Reading a Nanobody Against a Sigma-70 Domain, One Substitution at a Time

Our target is an RNA polymerase sigma-70 domain-containing protein from Pseudomonadota, and our binder is a nanobody. Residues are numbered sequentially along each chain.

Target sequence: MNSLTLANLCPNRDLNAYIAAVYQMPMLSKEEEKQLAEDLFQKGDLESAQKLVLAHLRVVVSVSRQYLSYGLSQADIIQEGNVGLMKAVRRFDPANGARLFSFAIHWIKAEIHEFILRNWKIVKVATTKAQRKLFLTYDL

Starting binder sequence: QVQLQESGGGLVQPGGSLRLSCAASGDIDDIWEVGWYRQSPGKQRELVATILDGIGIRHVYSVKGRFTISRENAKNAWYLQMNSLKPEDTGVYYCHAEHLYRGESWGQGTQVTVSS

Every structure and every outcome here is a model's computed opinion of the interface; nothing was measured at the bench.

1. We begin with a pair, T50V in CDR2 and L100A in CDR3. From what the model says, T50V with L100A likely diminishes binding by a wide margin, so the parent sequence stays. In the parent, binder T50 only grazes target Q66, while L100 lies against target R99 and F101. The variant gives no interface the model trusts. Alanine offers far less nonpolar surface to F101, which may contribute, but the pair can't be separated.

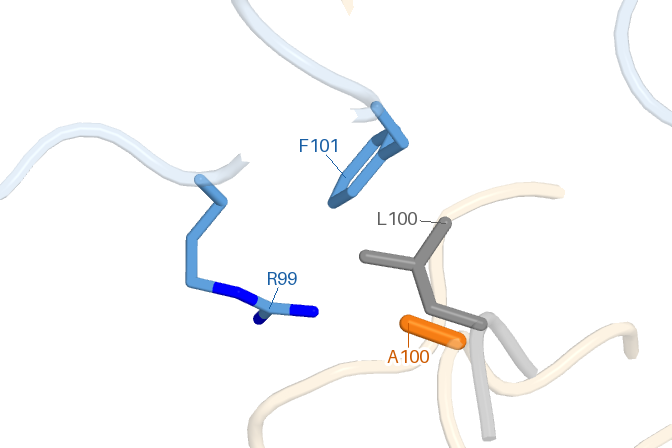
L100A in close-up, old side chain gray and new one orange, with target residues R99 and F101 in blue. These views use one predicted model apiece and draw its polar contacts as dashes; the text follows the consensus of the predictions, so the two can differ.

2. Next come G56M in CDR2 and R102N in CDR3. In silico, this pair should lower affinity for the target severely, and the parent sequence is kept. Neither original residue does much: G56 lightly touches target Q66, and R102 lightly touches target M27. With both substitutions, the predicted interface is no longer reliable. Methionine is much bulkier than glycine, so crowding is a reasonable suspicion, though R102N could share the blame.

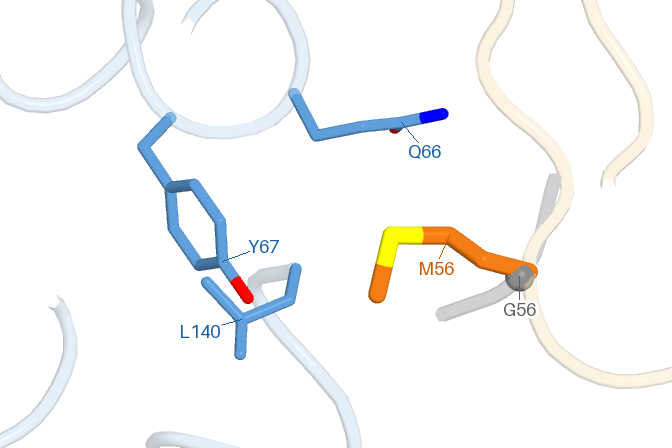
G56M laid onto the earlier design's pose, near target residues Q66, Y67 and L140.

3. Now D30P in CDR1 with G54R in CDR2. Given D30P and G54R, the model would expect binding that is greatly diminished, and we keep the parent sequence. Binder D30 forms salt bridges with target K30 and R99, and the backbone of G54 hydrogen-bonds to target K109. Proline has no charge to offer those two basic residues, which probably hurts. Arginine also brings bulk and positive charge close to K109, so either change could matter.

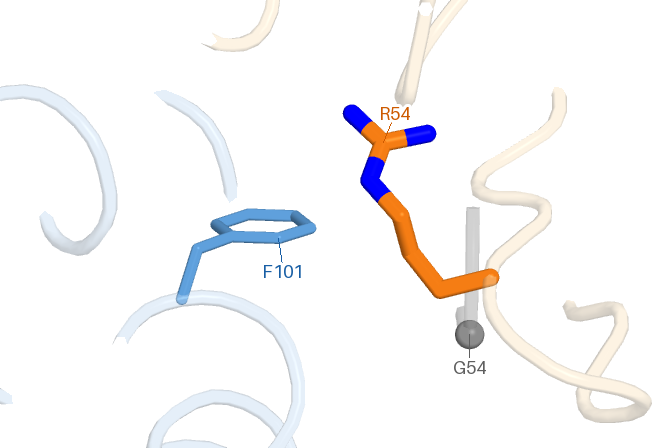
G54R in close-up, with target residue F101.

4. This variant has one substitution, G54A. The affinity predicted for G54A trails far behind that of the running best, so the parent sequence is unchanged. G54 contacts target K109 through its backbone, an interaction alanine could make in principle, yet the model finds no dependable placement. The only addition is a methyl group, so the inference is that this spot has very little room to spare.

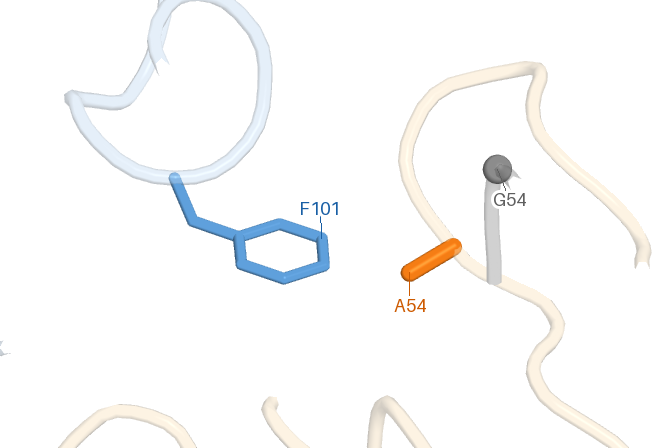
G54A laid onto the earlier design's pose, with target residue F101.

5. Substitutions: E33M in CDR1 and E104Q in CDR3. Binding call: improved relative to the running best, as predicted, and this variant becomes the parent sequence. Binder E33 hydrogen-bonds to target S62; M33 rests against that same serine instead. Position 104 has no steady target contact before or after. Swapping a charged side chain for a nonpolar one may suit this part of the interface, but the two changes arrive together.

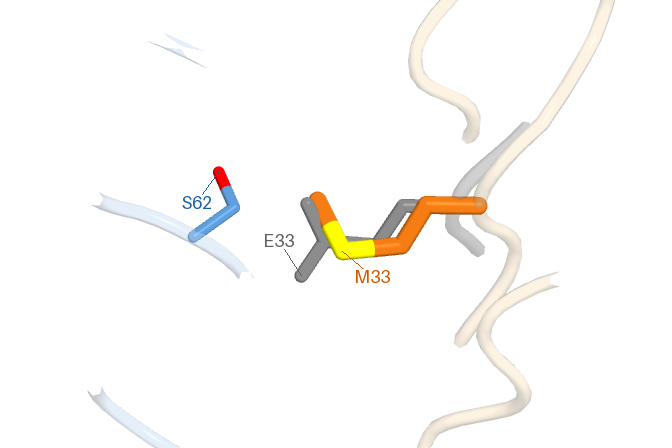
E33M in close-up, with target residue S62.

6. Here we have W32Y alone, in CDR1. Predicted binding with W32Y improves, and the substitution is carried forward. The tryptophan lies against target V59, S62, V63 and F101. The tyrosine keeps V59 and F101 and adds a hydrogen bond to S62. Nearby, binder T50 now hydrogen-bonds to target Q66, and E98 to S62. Tyrosine is aromatic but also carries a hydroxyl, which plausibly suits a surface mixing F101 with a serine.

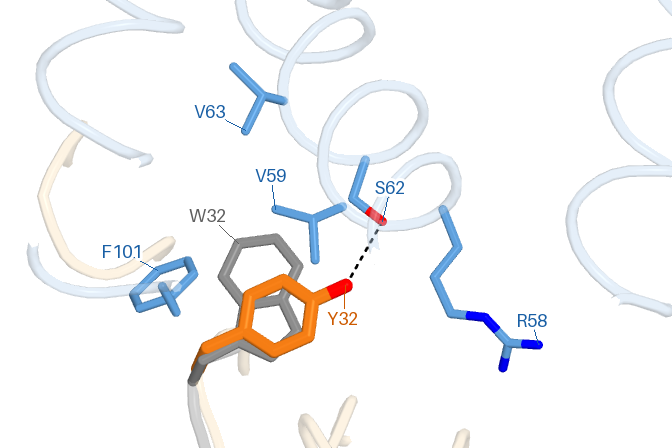
W32Y in close-up, with target residues R58, V59, S62, V63 and F101.

7. We move to R58G in CDR2 and L100M in CDR3. From what the model says, R58G with L100M likely weakens binding, so the parent sequence stands. The binder's R58 side chain hydrogen-bonds to the backbone of target R65 and lies along Q66; G58 has no steady contact. M100 keeps F101 and adds V59. Elsewhere, E98 gains a salt bridge with target R65, but L52, G54 and I55 each lose a contact. The drop may reflect those wider losses, and neither substitution can be singled out.

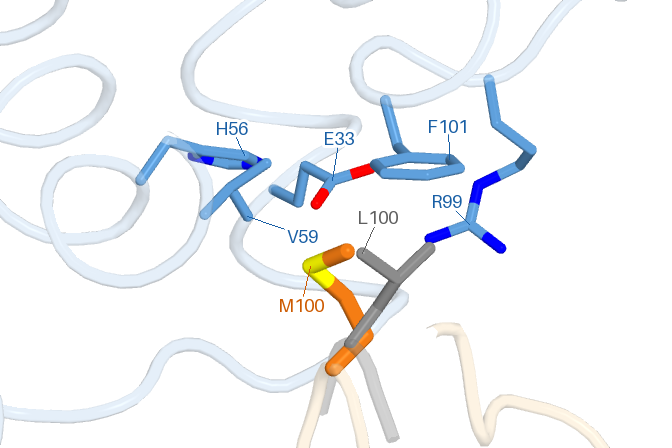
L100M in close-up, with target residues E33, H56, V59, R99 and F101.

8. Q104E restores the original glutamate in CDR3. In silico, Q104E should leave affinity for the target about where it was, and it is not carried forward. Q104 makes only a glancing contact with target Y23, and E104 makes none that lasts. With so little contact to lose, a flat result is unsurprising. It also suggests that E33M accounts for most of the earlier paired gain.

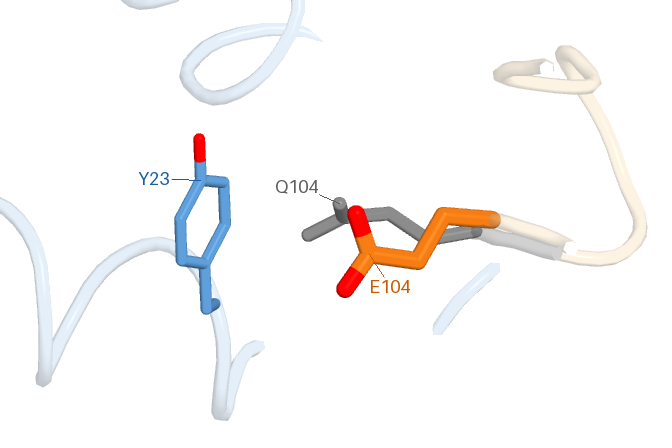
Q104E in close-up, with target residue Y23.

9. Two substitutions again: Y32W in CDR1 and E98L in CDR3. Given this pair, the model would expect binding that is drastically diminished, and the parent sequence is retained. Y32 and E98 both hydrogen-bond to target S62, and the variant has no trustworthy interface. Tryptophan was modelled well enough at position 32 before, so it doesn't obviously explain the collapse alone. Leucine can't replace glutamate's polar contact, a likely contributor.

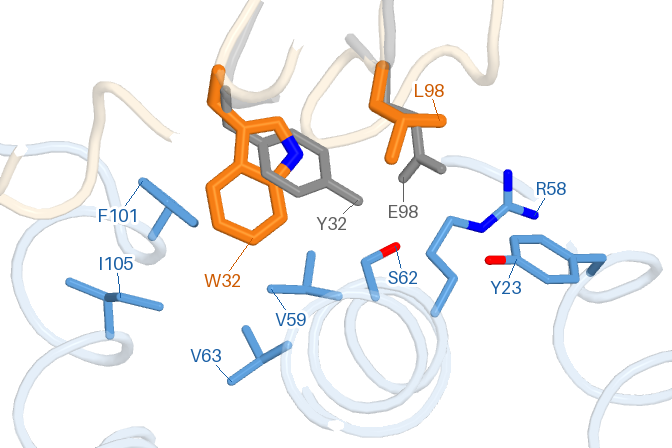
Y32W and E98L laid onto the earlier design's pose, with target residues Y23, R58, V59, S62, V63, F101 and I105.

10. Now D29E in CDR1 with Y101S in CDR3. The affinity predicted for this pair roughly equals that of the running best, and the parent sequence is kept. Position 29 has no steady contact either way. Y101 gives up its packing on target S29, K30 and E33 and its hydrogen bond to E33; S101 instead hydrogen-bonds to the backbone of target L28. Binder D30 also loses its salt bridge with target K30. The contacts alone would suggest a penalty, so they don't explain this result.

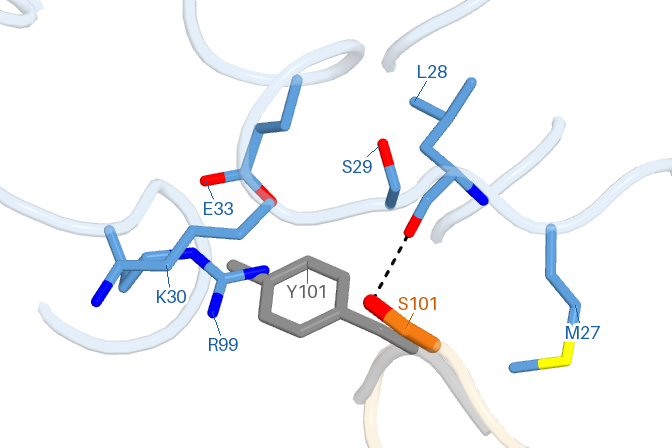
Y101S in close-up, with target residues M27, L28, S29, K30, E33 and R99.

11. Substitutions: I55S in CDR2 and E98T in CDR3. Binding call: severely weakened relative to the running best, by prediction, so nothing changes in the parent sequence. I55 lies among target V63, Q66, Y67, I105 and K109, while E98 hydrogen-bonds to S62. No credible interface survives. Serine is small and polar, a poor substitute for isoleucine beside V63 and I105, though E98T may add to the damage.

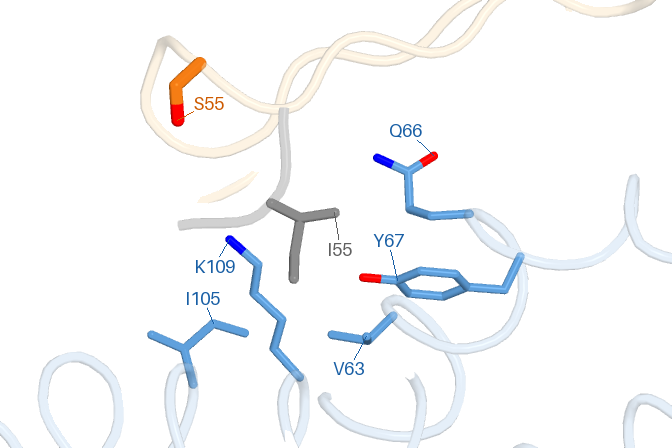
I55S laid onto the earlier design's pose, with target residues V63, Q66, Y67, I105 and K109.

12. Staying in CDR2, we try L52R and I55L. Predicted binding with L52R and I55L worsens dramatically, and the parent sequence holds its place. L52 contacts target S62, V63 and Q66; I55 is its neighbor on the same helical surface. The model can't settle on an interface. Leucine for isoleucine is a modest change, so the charge and length of R52 are the likelier problem, but that remains an inference.

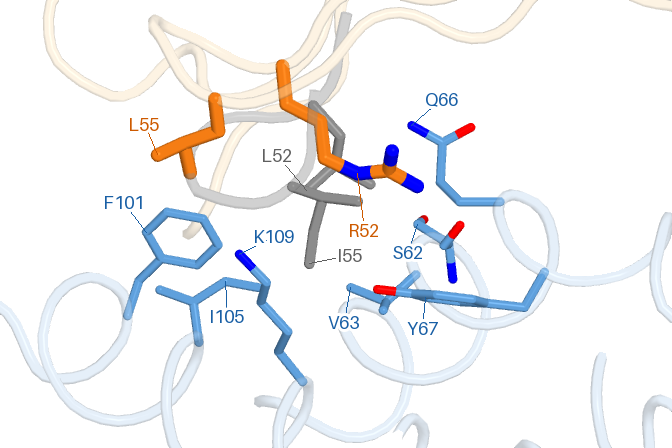
L52R and I55L laid onto the earlier design's pose, with target residues S62, V63, Q66, Y67, F101, I105 and K109.

13. I55W in CDR2 joins Y101E in CDR3. From what the model says, I55W with Y101E likely diminishes binding, and the parent sequence remains. W55 contacts target F101, S102 and I105 but leaves V63, Q66, Y67 and K109. E101 gains a salt bridge with target R99 and a side-chain hydrogen bond to the backbone of K30. That new charge pairing evidently doesn't offset the rest; the larger tryptophan may fit less well where isoleucine sat.

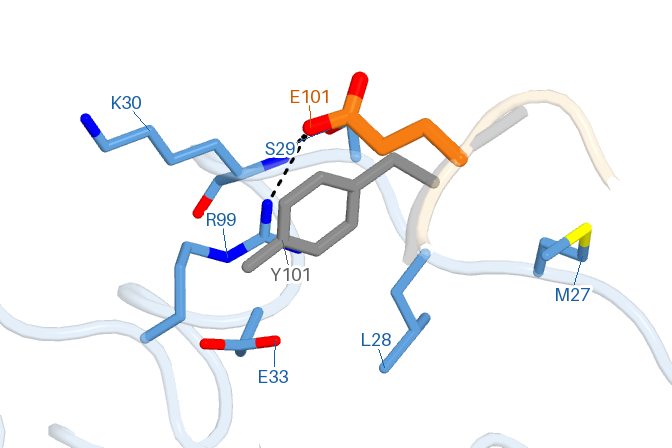
Y101E in close-up, with target residues M27, L28, S29, K30, E33 and R99.

14. Another single substitution, G103F in CDR3. In silico, G103F should lower affinity for the target markedly, so it is not adopted. G103 barely meets target M27 and R58, yet phenylalanine there leaves no interface the model believes. Size is the simplest inference: a large aromatic ring appears to have no place here.

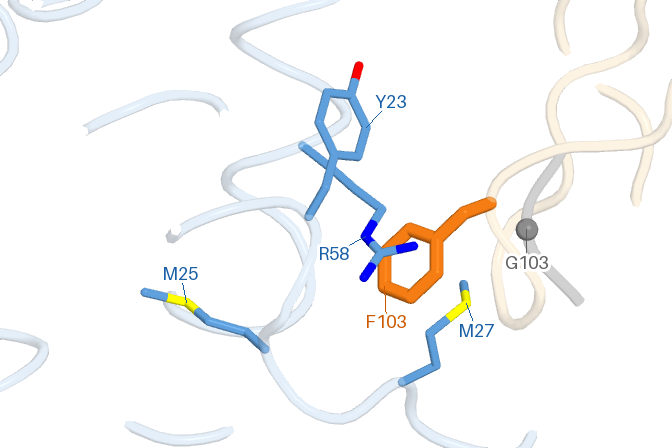
G103F laid onto the earlier design's pose, with target residues Y23, M25, M27 and R58.

15. Both changes are in CDR2: L52V and R58L. Given L52V and R58L, the model would expect binding that is essentially unaltered, and the parent sequence stays. V52 keeps target Q66 but loses S62 and V63. L58 also keeps Q66, without the hydrogen bond to the backbone of R65. Valine is still nonpolar, which may be why position 52 tolerates it.

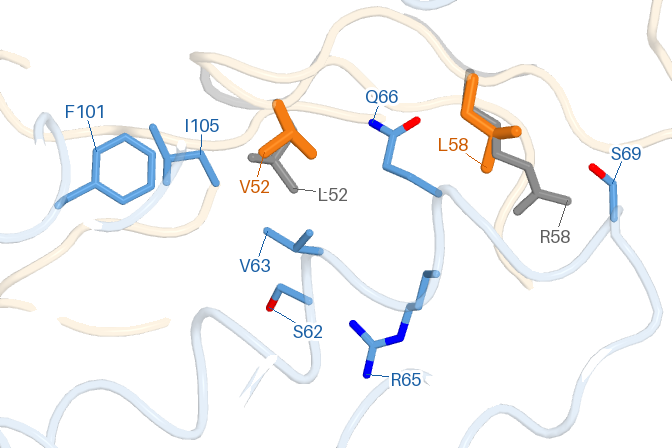
L52V and R58L in close-up, with target residues S62, V63, R65, Q66, S69, F101 and I105.

16. Next, D53I and R58D, again in CDR2. The affinity predicted for this pair exceeds that of the running best, and it becomes the parent sequence. I53 only brushes target F101, and D58 has no steady contact. The whole pose shifts: L52 reaches target I105, I55 reaches S102, and the backbone of H59 hydrogen-bonds to Q66, while G54 loses K109. The direct contacts of the two new residues don't explain the gain.

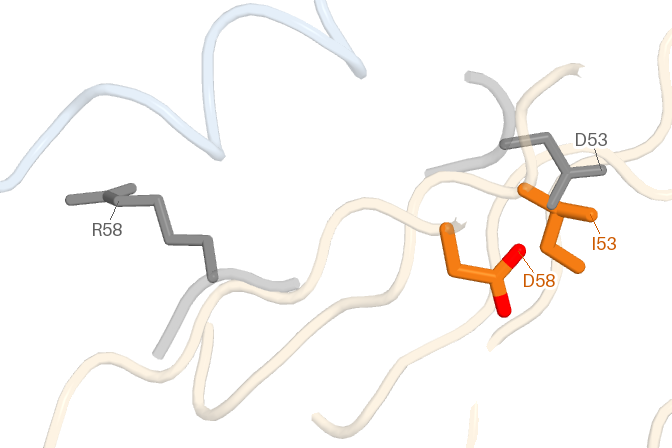
R58D and D53I, with the old binder laid onto the new pose; no target residue is close enough to be drawn.

17. Finally, D30E in CDR1 and L100F in CDR3. Substitutions D30E and L100F, binding call: weakened relative to the running best, by prediction, so the parent sequence is kept. E30 retains the salt bridge with target R99 but loses K30. F100 spreads over M27, H56, R58, V59 and F101. The pose moves again, and Y101 loses S29 and K30. More contact for one side chain doesn't guarantee a better whole; the longer glutamate and bulkier phenylalanine may both disturb the fit.

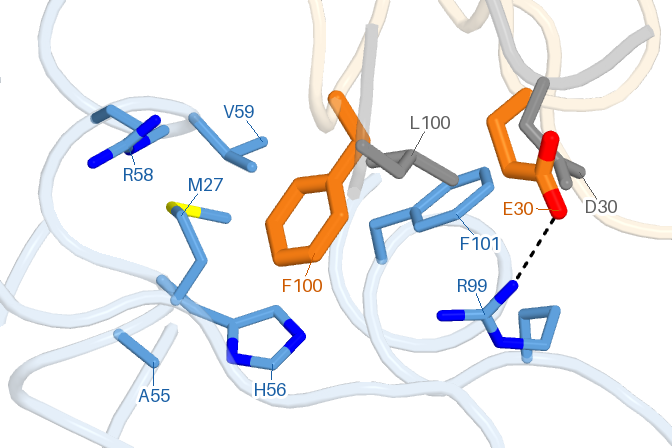
L100F and D30E in close-up, with target residues M27, A55, H56, R58, V59, R99 and F101.

The best design overall is therefore the one from variant 16, carrying W32Y, E33M, D53I, R58D and E104Q. It is predicted to bind far better than the starting design.

Final binder sequence: QVQLQESGGGLVQPGGSLRLSCAASGDIDDIYMVGWYRQSPGKQRELVATILIGIGIDHVYSVKGRFTISRENAKNAWYLQMNSLKPEDTGVYYCHAEHLYRGQSWGQGTQVTVSS

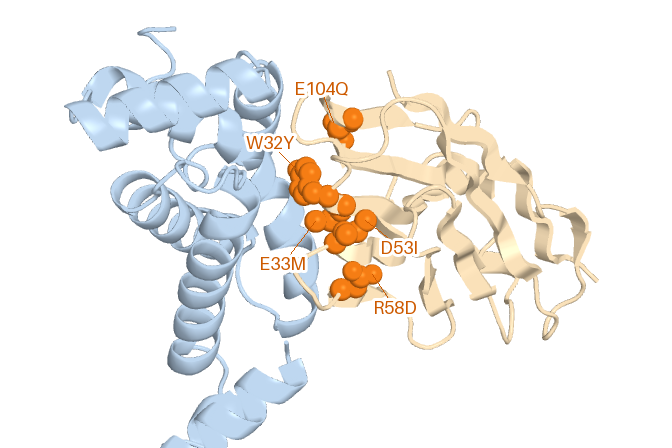
The whole final complex, target pale blue and binder pale orange, with side chains that differ from the start shown as orange spheres.

So what does this target want from a binder? The predictions favor an aspartate at position 30, facing target K30 and R99, and a tyrosine at 32, beside F101 and S62. They favor methionine at 33, with position 104 nearly indifferent. In CDR2, keep 52 nonpolar: valine passes in its pair, arginine fails in its pair. Keep isoleucine at 55, since serine, leucine and tryptophan all appear in losing pairs. In CDR3, leucine at 100 and glutamate at 98 look worth preserving, although every alternative was tried alongside another change.

Avoid bulk at glycines 54 and 103, where single substitutions make the case most clearly; glycine 56 may behave similarly. Position 101 is less settled, since serine passes in one pair and glutamate sits in a losing one. Position 58 is open too: aspartate belongs to a winning pair, leucine to a neutral one and glycine to a losing one. Across this interface, the predictions favor acidic groups near the basic residues, compact nonpolar side chains along the helices, and small residues where the loops run close.